The surface that this antibody covered was a patch of β-strands and their connecting loops on a PilZ domain protein from Pseudooctadecabacter. A valine and a methionine offered a nonpolar middle, a proline sat in a neighbouring turn, and acidic and basic side chains lay around them. All the structures and binding outcomes here came from computation, and none was measured.

The target was: MSGRAPRFPANFDVVLRKGPEMYPSTICNISVGGACLIGVDDFSKGETMTVDYAFGQTRATVTWKTGKMAGVKFDDKLSDSGLQFIRASQSYAS

The starting binder was an antibody Fv: VH: QVQLQQSGAELVRPGTSVKISCKASGYNFEKKNTGWVKQRPGHGLEWIGDILPAVDYTNYNEKFKGKATLTADTSSSTAYMQLSSLTSEDSAVYFCATVLDGDYYWGQGTTLTVSS VL: DIQMTQSSSSFSVSLGDRTTITCKASEDISKNLAWFQQKPGNAPRLLISGASKLQTGVPSRFSGSGSGKDYTLSITSLQTEDVATYYCQQYYNTPFTFGGGTKLEIK

Co-folded model of the target and the binder:
């Protein structure tokens, strides 16, 4: 049985860090194990980053990149409360 | 040329506030984060936090929450740090800095003296 | 918070000698480590990032090494302009933290 966690739609602005440099990004879907990010032109497959949520941060690695979108795998799974916060939050009205 | 120019030295009384400025030139200030560092003799260097103006995103060292407030004015390419409820422990040199493609650029430092 | 420890606060070293400065992190920082040089009255200057990546314009007598929790800065053939205080900094996680500094002096 696959251990893949479900992915949920999101529209949550974050900051990515490559070392001390910040890059704005948006989470477009999310699971406890990873996310899809928009606005990641400055990152390549295999690169690591810190995803900064304002309430916490997690390490992630780019697993795929297509156009302006990238998938990342979190080094440590998000808590259920962190996932619910991101799912419930939006940067724009729908 | 990339430059960060900080406001001048301040001599202030305890219990007041001060606002230190850091004017950027030579790069896209709005899209690059500006960090702040405190340096006090005997306590080394402490990272206060940083701000990314494009998304008005701040991150603070928990030690400085409630003490420091970081803001930016993109029209003037200037970052600000306000320090509130000043005590003698806030006497230090404060630096702003940015990192562009792995290279650090620092302001010249602002000396704050809090004297009773 | 990740604590950064530089065990020696100062060294006295002769011109032309080799010296090393050590830095220990309280947890694995995966080479997310920078070394800064600071002279009195000046802002810090980045020498090395990524534990071992020499910054443009920094003399080749400076080098860095290490992994995990343990990192070193080496200076070969010490020059008079190398008299300064040296700080390590981790940038693995916020808050970014510095070591206490190591002051390098000439005998």
């Amino acid at each position: 049985m696959s251990g893949r966690a479900p992915r949920f739609p999101a529209n949550f602005d974050v900051v990515l860090r490559k070392g001390p440099e910040m890059y704005p990004s948006t989470i477009c879907n999310i699971s406890v194990g990873g996310a899809c990010l928009i606005g990641v032109d400055d990152f390549s497959k295999g690169e690591t980053m810190t995803v900064d949520y304002a309430f916490g941060q997690t390490r992630a690695t780019v697993t795929w990149k297509t156009g302006k979108m990238a998938g990342v795998k979190f080094d440590d799974k998000l808590s259920d409360s962190g996932l619910q916060f991101i799912r419930a939050s939006q940067s724009y009205a729908s | 040329q990339v430059q960060l120019q900080q406001s001048g030295a301040e001599l202030v009384r305890p219990g007041t506030s001060v606002k230190i400025s850091c004017k950027a030139s030579g790069y896209n200030f709005e899209k690059k984060n500006t960090g702040w560092v405190k340096q006090r003799p005997g306590h080394g260097l402490e990272w206060i936090g940083d701000i990314l103006p494009a998304v008005d995103y701040t991150n603070y060292n928990e030690k400085f929450k409630g003490k420091a407030t970081l803001t930016a004015d993109t029209s003037s390419s200037t970052a600000y740090m306000q320090l509130s409820s000043l005590t003698s422990e806030d006497s230090a040199v404060y630096f702003c800095a940015t990192v562009l493609d792995g290279d650090y650029y620092w302001g010249q430092g602002t000396t704050l003296t809090v004297s009773s | 918070d990740i604590q950064m420890t530089q065990s020696s606060s100062s060294f006295s070293v002769s011109l032309g000698d080799r010296t090393t400065i050590t830095c220990k992190a309280s947890e694995d920082i995966s080479k997310n480590l920078a070394w800064f040089q600071q002279k009195p009255g000046n802002a810090p200057r980045l020498l090395i990032s990524g534990a071992s990546k020499l910054q443009t314009g920094v003399p080749s007598r400076f080098s860095g090494s290490g992994s995990g929790k343990d990192y070193t800065l080496s200076i070969t053939s010490l020059q008079t302009e190398d008299v300064a205080t040296y700080y390590c900094q981790q940038y693995y996680n916020t808050p970014f933290t510095f070591g206490g500094g190591t002051k390098l002096e000439i005998k």

HC and LC denote its heavy and light chains, each numbered sequentially. Every mutant was built on, and compared with, the best design so far, which I call the template.

We begin in CDR-H2, with HC Y57D. The tyrosine lay against the target's Val15, Met22, Asp52 and Ala54, hydrogen bonding to Asp52 and the Ala54 backbone. Predicted affinity was about the same, and the template stayed. The aspartate still reached Val15 and Met22, but lost those hydrogen bonds and brought its charge close to Asp52. The contacts did not explain why this cost so little.

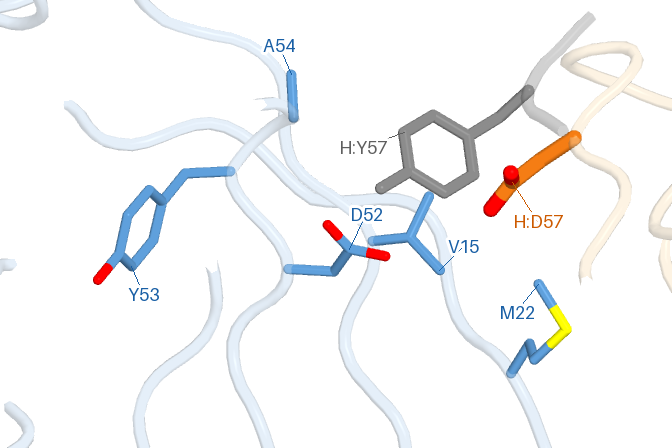
HC Y57D beside the target's Val15, Met22, Asp52, Tyr53 and Ala54, with the old side chain gray, the new one orange and target residues blue. Throughout, dashed lines are the polar contacts of just the one model drawn; some don't hold up in repeat predictions, and the text doesn't count them.

HC L100H, in CDR-H3, replaced a leucine that only grazed the target's Glu21. Predicted binding hardly moved, and the mutation was dropped. Histidine was just as peripheral, suggesting that this side chain had little to do at the interface.

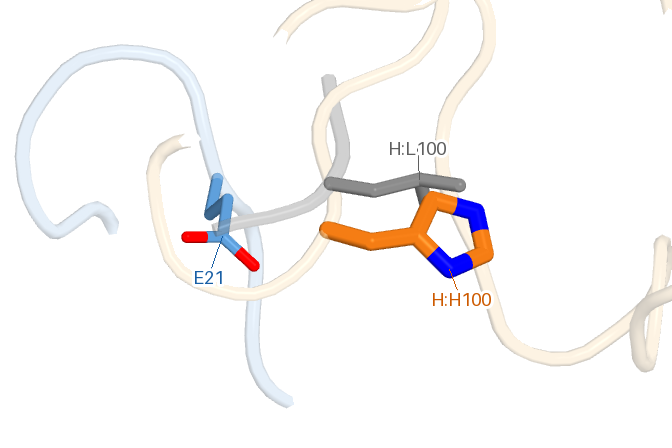
HC L100H near the target's Glu21.

In CDR-L3, LC Y92D changed a tyrosine that rested against the target's Arg59 and hydrogen bonded to it through its own backbone. This mutant was predicted to bind about as tightly as the template and was not kept. Aspartate preserved the backbone bond and added a salt bridge to Arg59. Hydrogen bonds to the target's Asp52, Ala54 and Gln57 disappeared elsewhere, perhaps cancelling the gain.

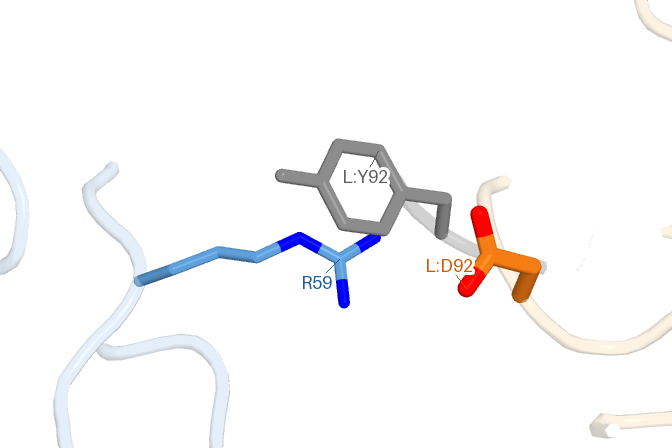
LC Y92D beside the target's Arg59.

HC D101Y took us back to CDR-H3, where the aspartate made a backbone hydrogen bond to the target's Glu21 while holding a like charge near it. Predicted affinity was essentially unchanged, so the template stood. Tyrosine removed the like charge and kept the bond, and HC Gly102 gained a backbone bond to Glu21. Apparently the repulsion had been mild.

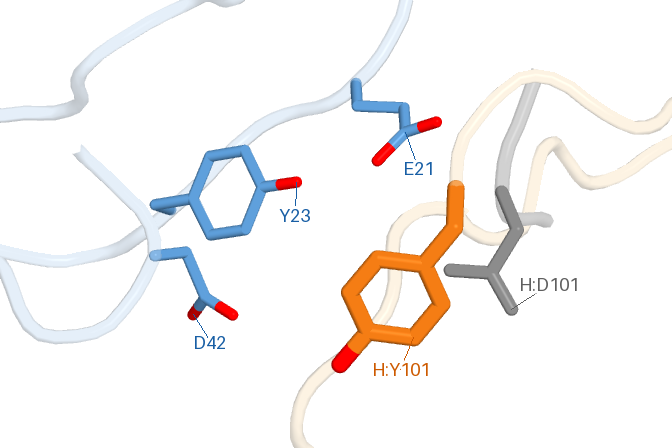
HC D101Y with the target's Glu21, Tyr23 and Asp42.

HC D50Y, in CDR-H2, replaced an aspartate that formed a salt bridge with the target's Arg17 and touched Met22. The mutant was predicted to bind more tightly and became the template. The ring lay against Val15 and Met22, and the tyrosine hydrogen bonded to Asp52. HC Leu52 gained contact with the target's Val15 and Tyr23, and HC Ala54 with Pro24. Broader nonpolar contact probably outweighed losing both the salt bridge and the bonds from HC Asn33 to the target's backbone.

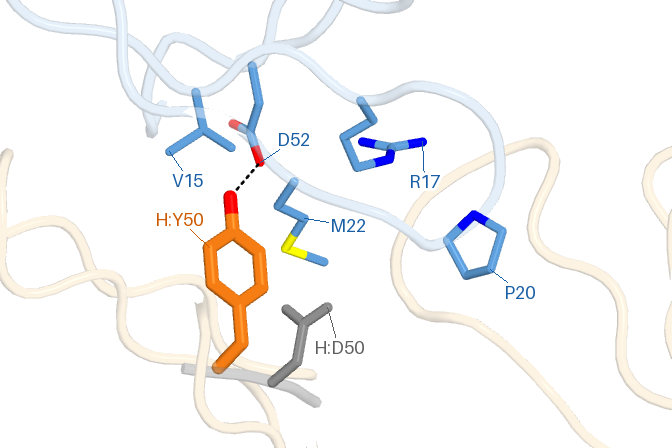
HC D50Y among the target's Val15, Arg17, Pro20, Met22 and Asp52.

Next came HC Y50D + HC D101F + LC T94F. HC Tyr50 held the contacts just described, HC Asp101 had its backbone bond to Glu21, and LC Thr94 hydrogen bonded to the target's Gln57. Predicted affinity was lower, and the set was discarded. HC Asp50 touched Met22 without regaining its salt bridge, HC Phe101 kept the backbone bond, and LC Phe94 lost Gln57 and merely brushed Arg17. Losing either the ring at HC 50 or the bonds at LC 94 could have hurt, but this mutant could not separate them.

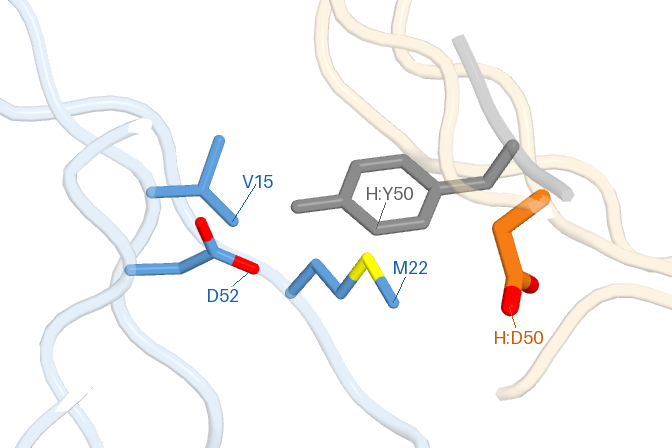
HC Y50D with the target's Val15, Met22 and Asp52.

HC Y104L altered a CDR-H3 tyrosine that sat against the target's Pro20. The mutant was predicted to bind far more weakly and was rejected. No reliable bound arrangement emerged, so there were no new contacts to read. Aromatic rings stack well on proline, and leucine may have been unable to supply that flat face or to support the loop in the same way.

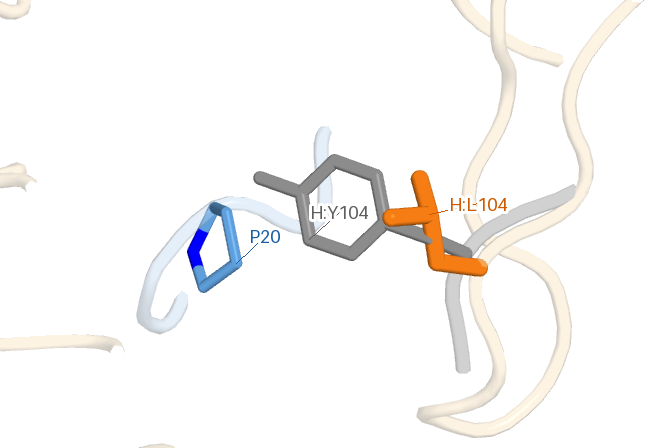
HC Y104L, laid onto the template's pose, beside the target's Pro20.

HC Y57R revisited a tyrosine that, in this template, touched the target's Val15, Tyr53 and Ala54. Predicted affinity was higher, and the mutation was carried forward. Arginine kept contact with Val15 and Ala54, formed a salt bridge with Asp52 and hydrogen bonded to that residue's backbone. Its long aliphatic stem and charged tip seemed well suited to nonpolar surface beside an acid. Elsewhere, HC Lys32 gained a bond to the Met22 backbone, while HC Tyr50 gave up Val15 and Asp52 but stayed on Met22.

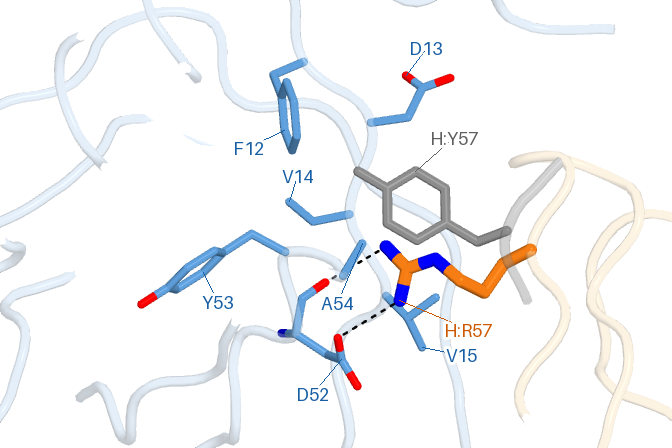
HC Y57R with the target's Phe12, Asp13, Val14, Val15, Asp52, Tyr53 and Ala54.

HC Y104Q put a polar side chain in place of the ring lying on the target's Pro20. This mutant was predicted to bind more weakly, and the tyrosine stayed. Glutamine found no lasting contact with the target, and HC Lys32 lost its bond to the Met22 backbone. Together with the leucine result, this suggested that the position needed the ring's shape, which neither a branched nor a polar side chain could supply.

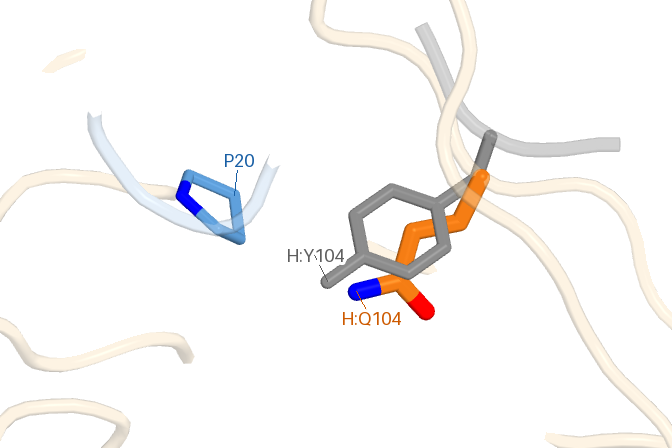
HC Y104Q beside the target's Pro20.

HC G102H added a side chain to a CDR-H3 glycine whose backbone hydrogen bonded to the target's Glu21. Predicted affinity stayed level, and glycine was retained. Histidine made the same backbone bond and nothing new, so there appeared to be room for a side chain but little for it to grip.

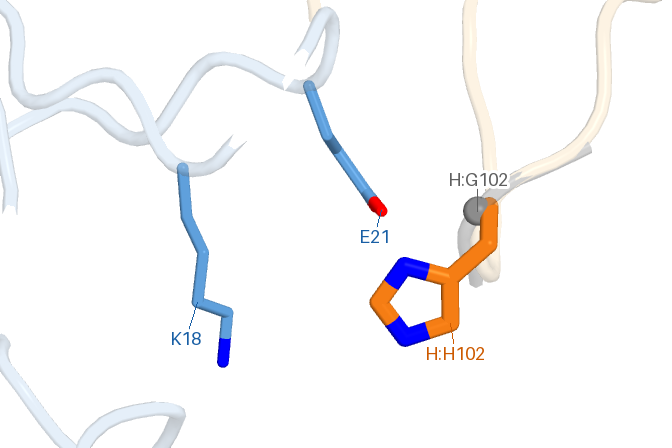
HC G102H with the target's Lys18 and Glu21.

HC K32R + HC R57Y + LC Y91R involved three loops. HC Lys32, in CDR-H1, formed a salt bridge with the target's Glu21 and bonded to the Met22 backbone. HC Arg57 paired with Asp52, and LC Tyr91 covered Gly19 and Pro20. Predicted affinity was far lower, and none of these mutations was kept. The complex could not be modelled with confidence. Undoing the arginine at HC 57 plausibly contributed, as might placing a charge against the proline turn, but no single cause could be assigned.

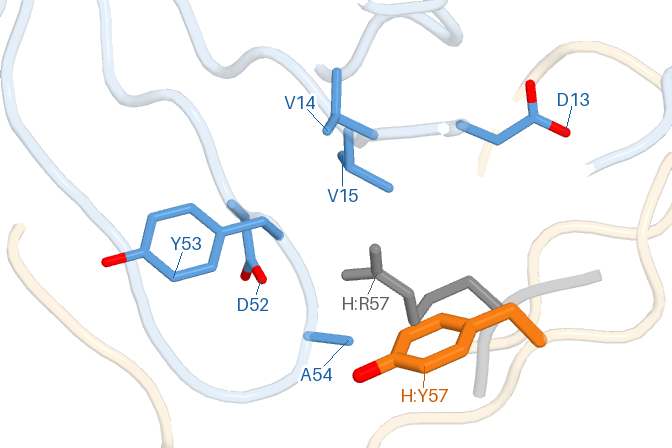
HC R57Y, laid onto the template's pose, with the target's Asp13, Val14, Val15, Asp52, Tyr53 and Ala54.

In HC N33D + HC L100Q + HC G102V, the CDR-H1 asparagine had touched the target's Met22, the leucine had skimmed Glu21, and the glycine had bonded to Glu21 through its backbone. The combination was predicted to bind more weakly and was set aside. HC Asp33 still touched Met22 and HC Gln100 remained peripheral, but HC Val102 lost the backbone bond. A β-branched residue might have strained that loop, or a charge against methionine might have been costly. Neither was tested alone.

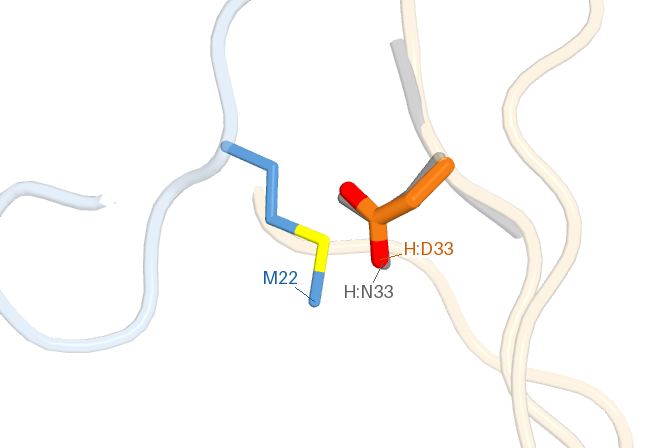
HC N33D beside the target's Met22.

Then came HC V55I + HC D101F + LC Y92D. The CDR-H2 valine touched the target's Asp13 and Pro24, and HC Asp101 still sat near Glu21. LC Tyr92 leaned on Arg59, with backbone bonds to it and to Arg17. The mutant was predicted to bind more tightly, and all three mutations entered the template. HC Ile55 kept the same partners with a larger side chain, and HC Phe101 kept the backbone bond without the like charge. LC Asp92 formed a salt bridge with Arg59 and backbone bonds to Arg17 and Gln57, while HC Arg57 gained a bond to the Asp13 backbone. LC Y92D alone had been neutral on an earlier template, so the gain may have been cumulative, and no one mutation could be credited.

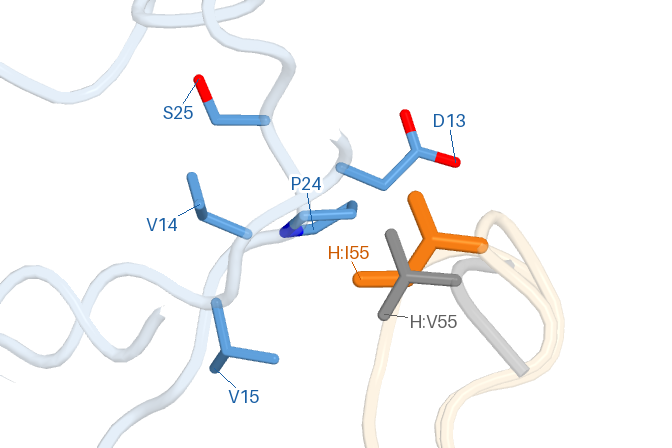
HC V55I with the target's Asp13, Val14, Val15, Pro24 and Ser25.

HC L100V shortened the leucine at the fringe of the target's Glu21. There was no appreciable change in predicted affinity, and leucine remained. Valine, like histidine before it, scarcely met the target, which again pointed to a permissive position.

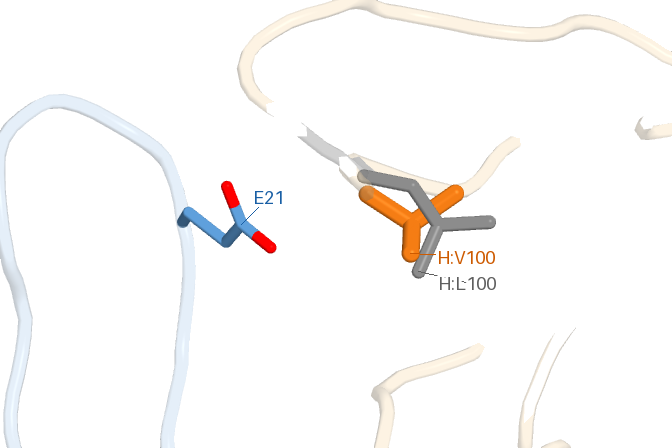
HC L100V near the target's Glu21.

HC F101L replaced the phenylalanine whose backbone bonded to the target's Glu21. The mutant was predicted to bind about equally well and was not adopted. Leucine made the same bond, as aspartate and tyrosine had, so the main chain seemed to do the work here.

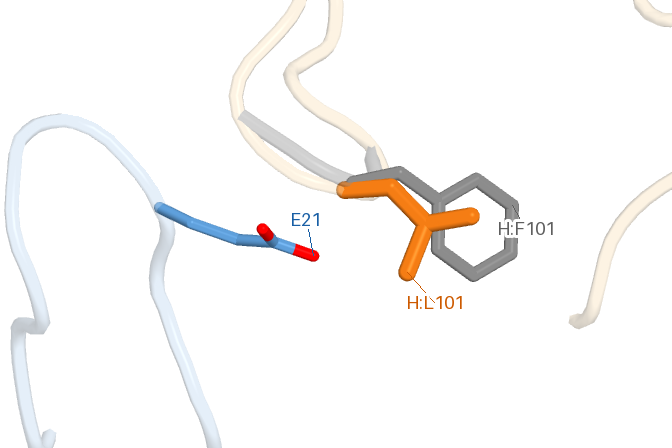
HC F101L beside the target's Glu21.

LC Y91T removed the CDR-L3 ring covering the target's Gly19 and Pro20. Predicted affinity was comparable, leaving the template unchanged. Threonine still touched both residues, and LC Phe96 picked up contact with Pro20, possibly compensating for the smaller side chain. Unlike HC 104, this position could evidently do without a ring.

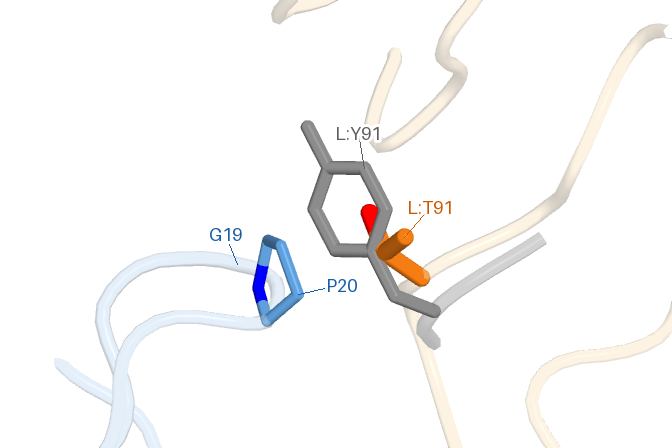
LC Y91T with the target's Gly19 and Pro20.

HC Y50D, this time alone, replaced a tyrosine whose remaining partner was the target's Met22. The mutant was predicted to bind far more weakly, so tyrosine was kept. Aspartate recovered the salt bridge with Arg17, and HC Asn33 its bonds to the target's backbone, but the binder shifted. HC Lys31 lost Pro24, HC Lys32 lost the Met22 backbone, and HC Leu52 left Val15 for Met22. The ring probably mattered beyond its own contact, by holding the heavy chain in a position that suited its neighbours.

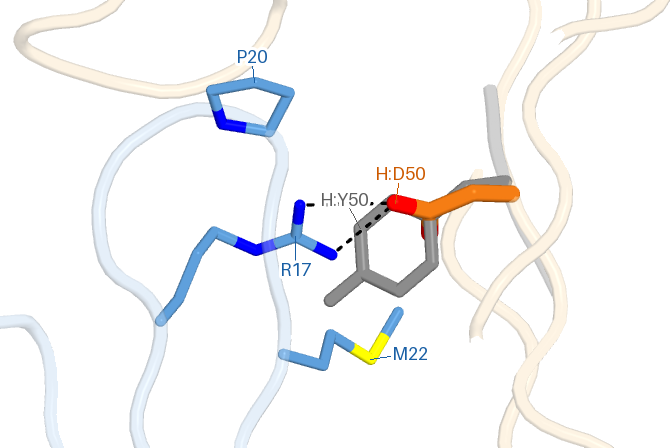
HC Y50D, with the template laid onto the new pose, beside the target's Arg17, Pro20 and Met22.

The best design overall therefore carried HC D50Y + HC V55I + HC Y57R + HC D101F + LC Y92D. It was predicted to bind far more tightly than the starting antibody, with a confidently modelled interface.

Its sequence was: VH: QVQLQQSGAELVRPGTSVKISCKASGYNFEKKNTGWVKQRPGHGLEWIGYILPAIDRTNYNEKFKGKATLTADTSSSTAYMQLSSLTSEDSAVYFCATVLFGDYYWGQGTTLTVSS VL: DIQMTQSSSSFSVSLGDRTTITCKASEDISKNLAWFQQKPGNAPRLLISGASKLQTGVPSRFSGSGSGKDYTLSITSLQTEDVATYYCQQYDNTPFTFGGGTKLEIK

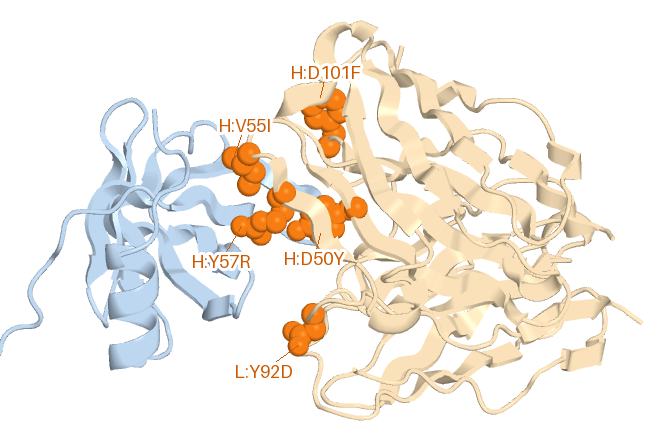
The final complex, with the target pale blue, the binder pale orange and side chains that differ from the start as orange spheres.

So what did this target want? The predictions favored a tyrosine at HC 50 over the target's Met22, another at HC 104 against Pro20, and an arginine at HC 57 reaching past Val15 to Asp52. Around these, the favored design placed nonpolar HC Leu52 and Ile55 along the Val15 and Pro24 surface, HC Lys32 at Glu21 and LC Asp92 at Arg59, although their individual worth was not established. HC 101 and 102 contributed backbone bonds to Glu21 and accepted other side chains that preserved them. HC 100 was permissive, and LC 91 accepted threonine as well as tyrosine.

The predictions argued against replacing the HC 104 ring with leucine or glutamine, and against trading the HC 50 ring for an aspartate, even when that offered a salt bridge. More tentatively, since they appeared only in combinations, they discouraged arginine at HC 32 or LC 91, aspartate at HC 33, valine at HC 102 and phenylalanine at LC 94. Above all, they favored aromatic cover for the target's methionine and its proline turn, with complementary charges around the rim.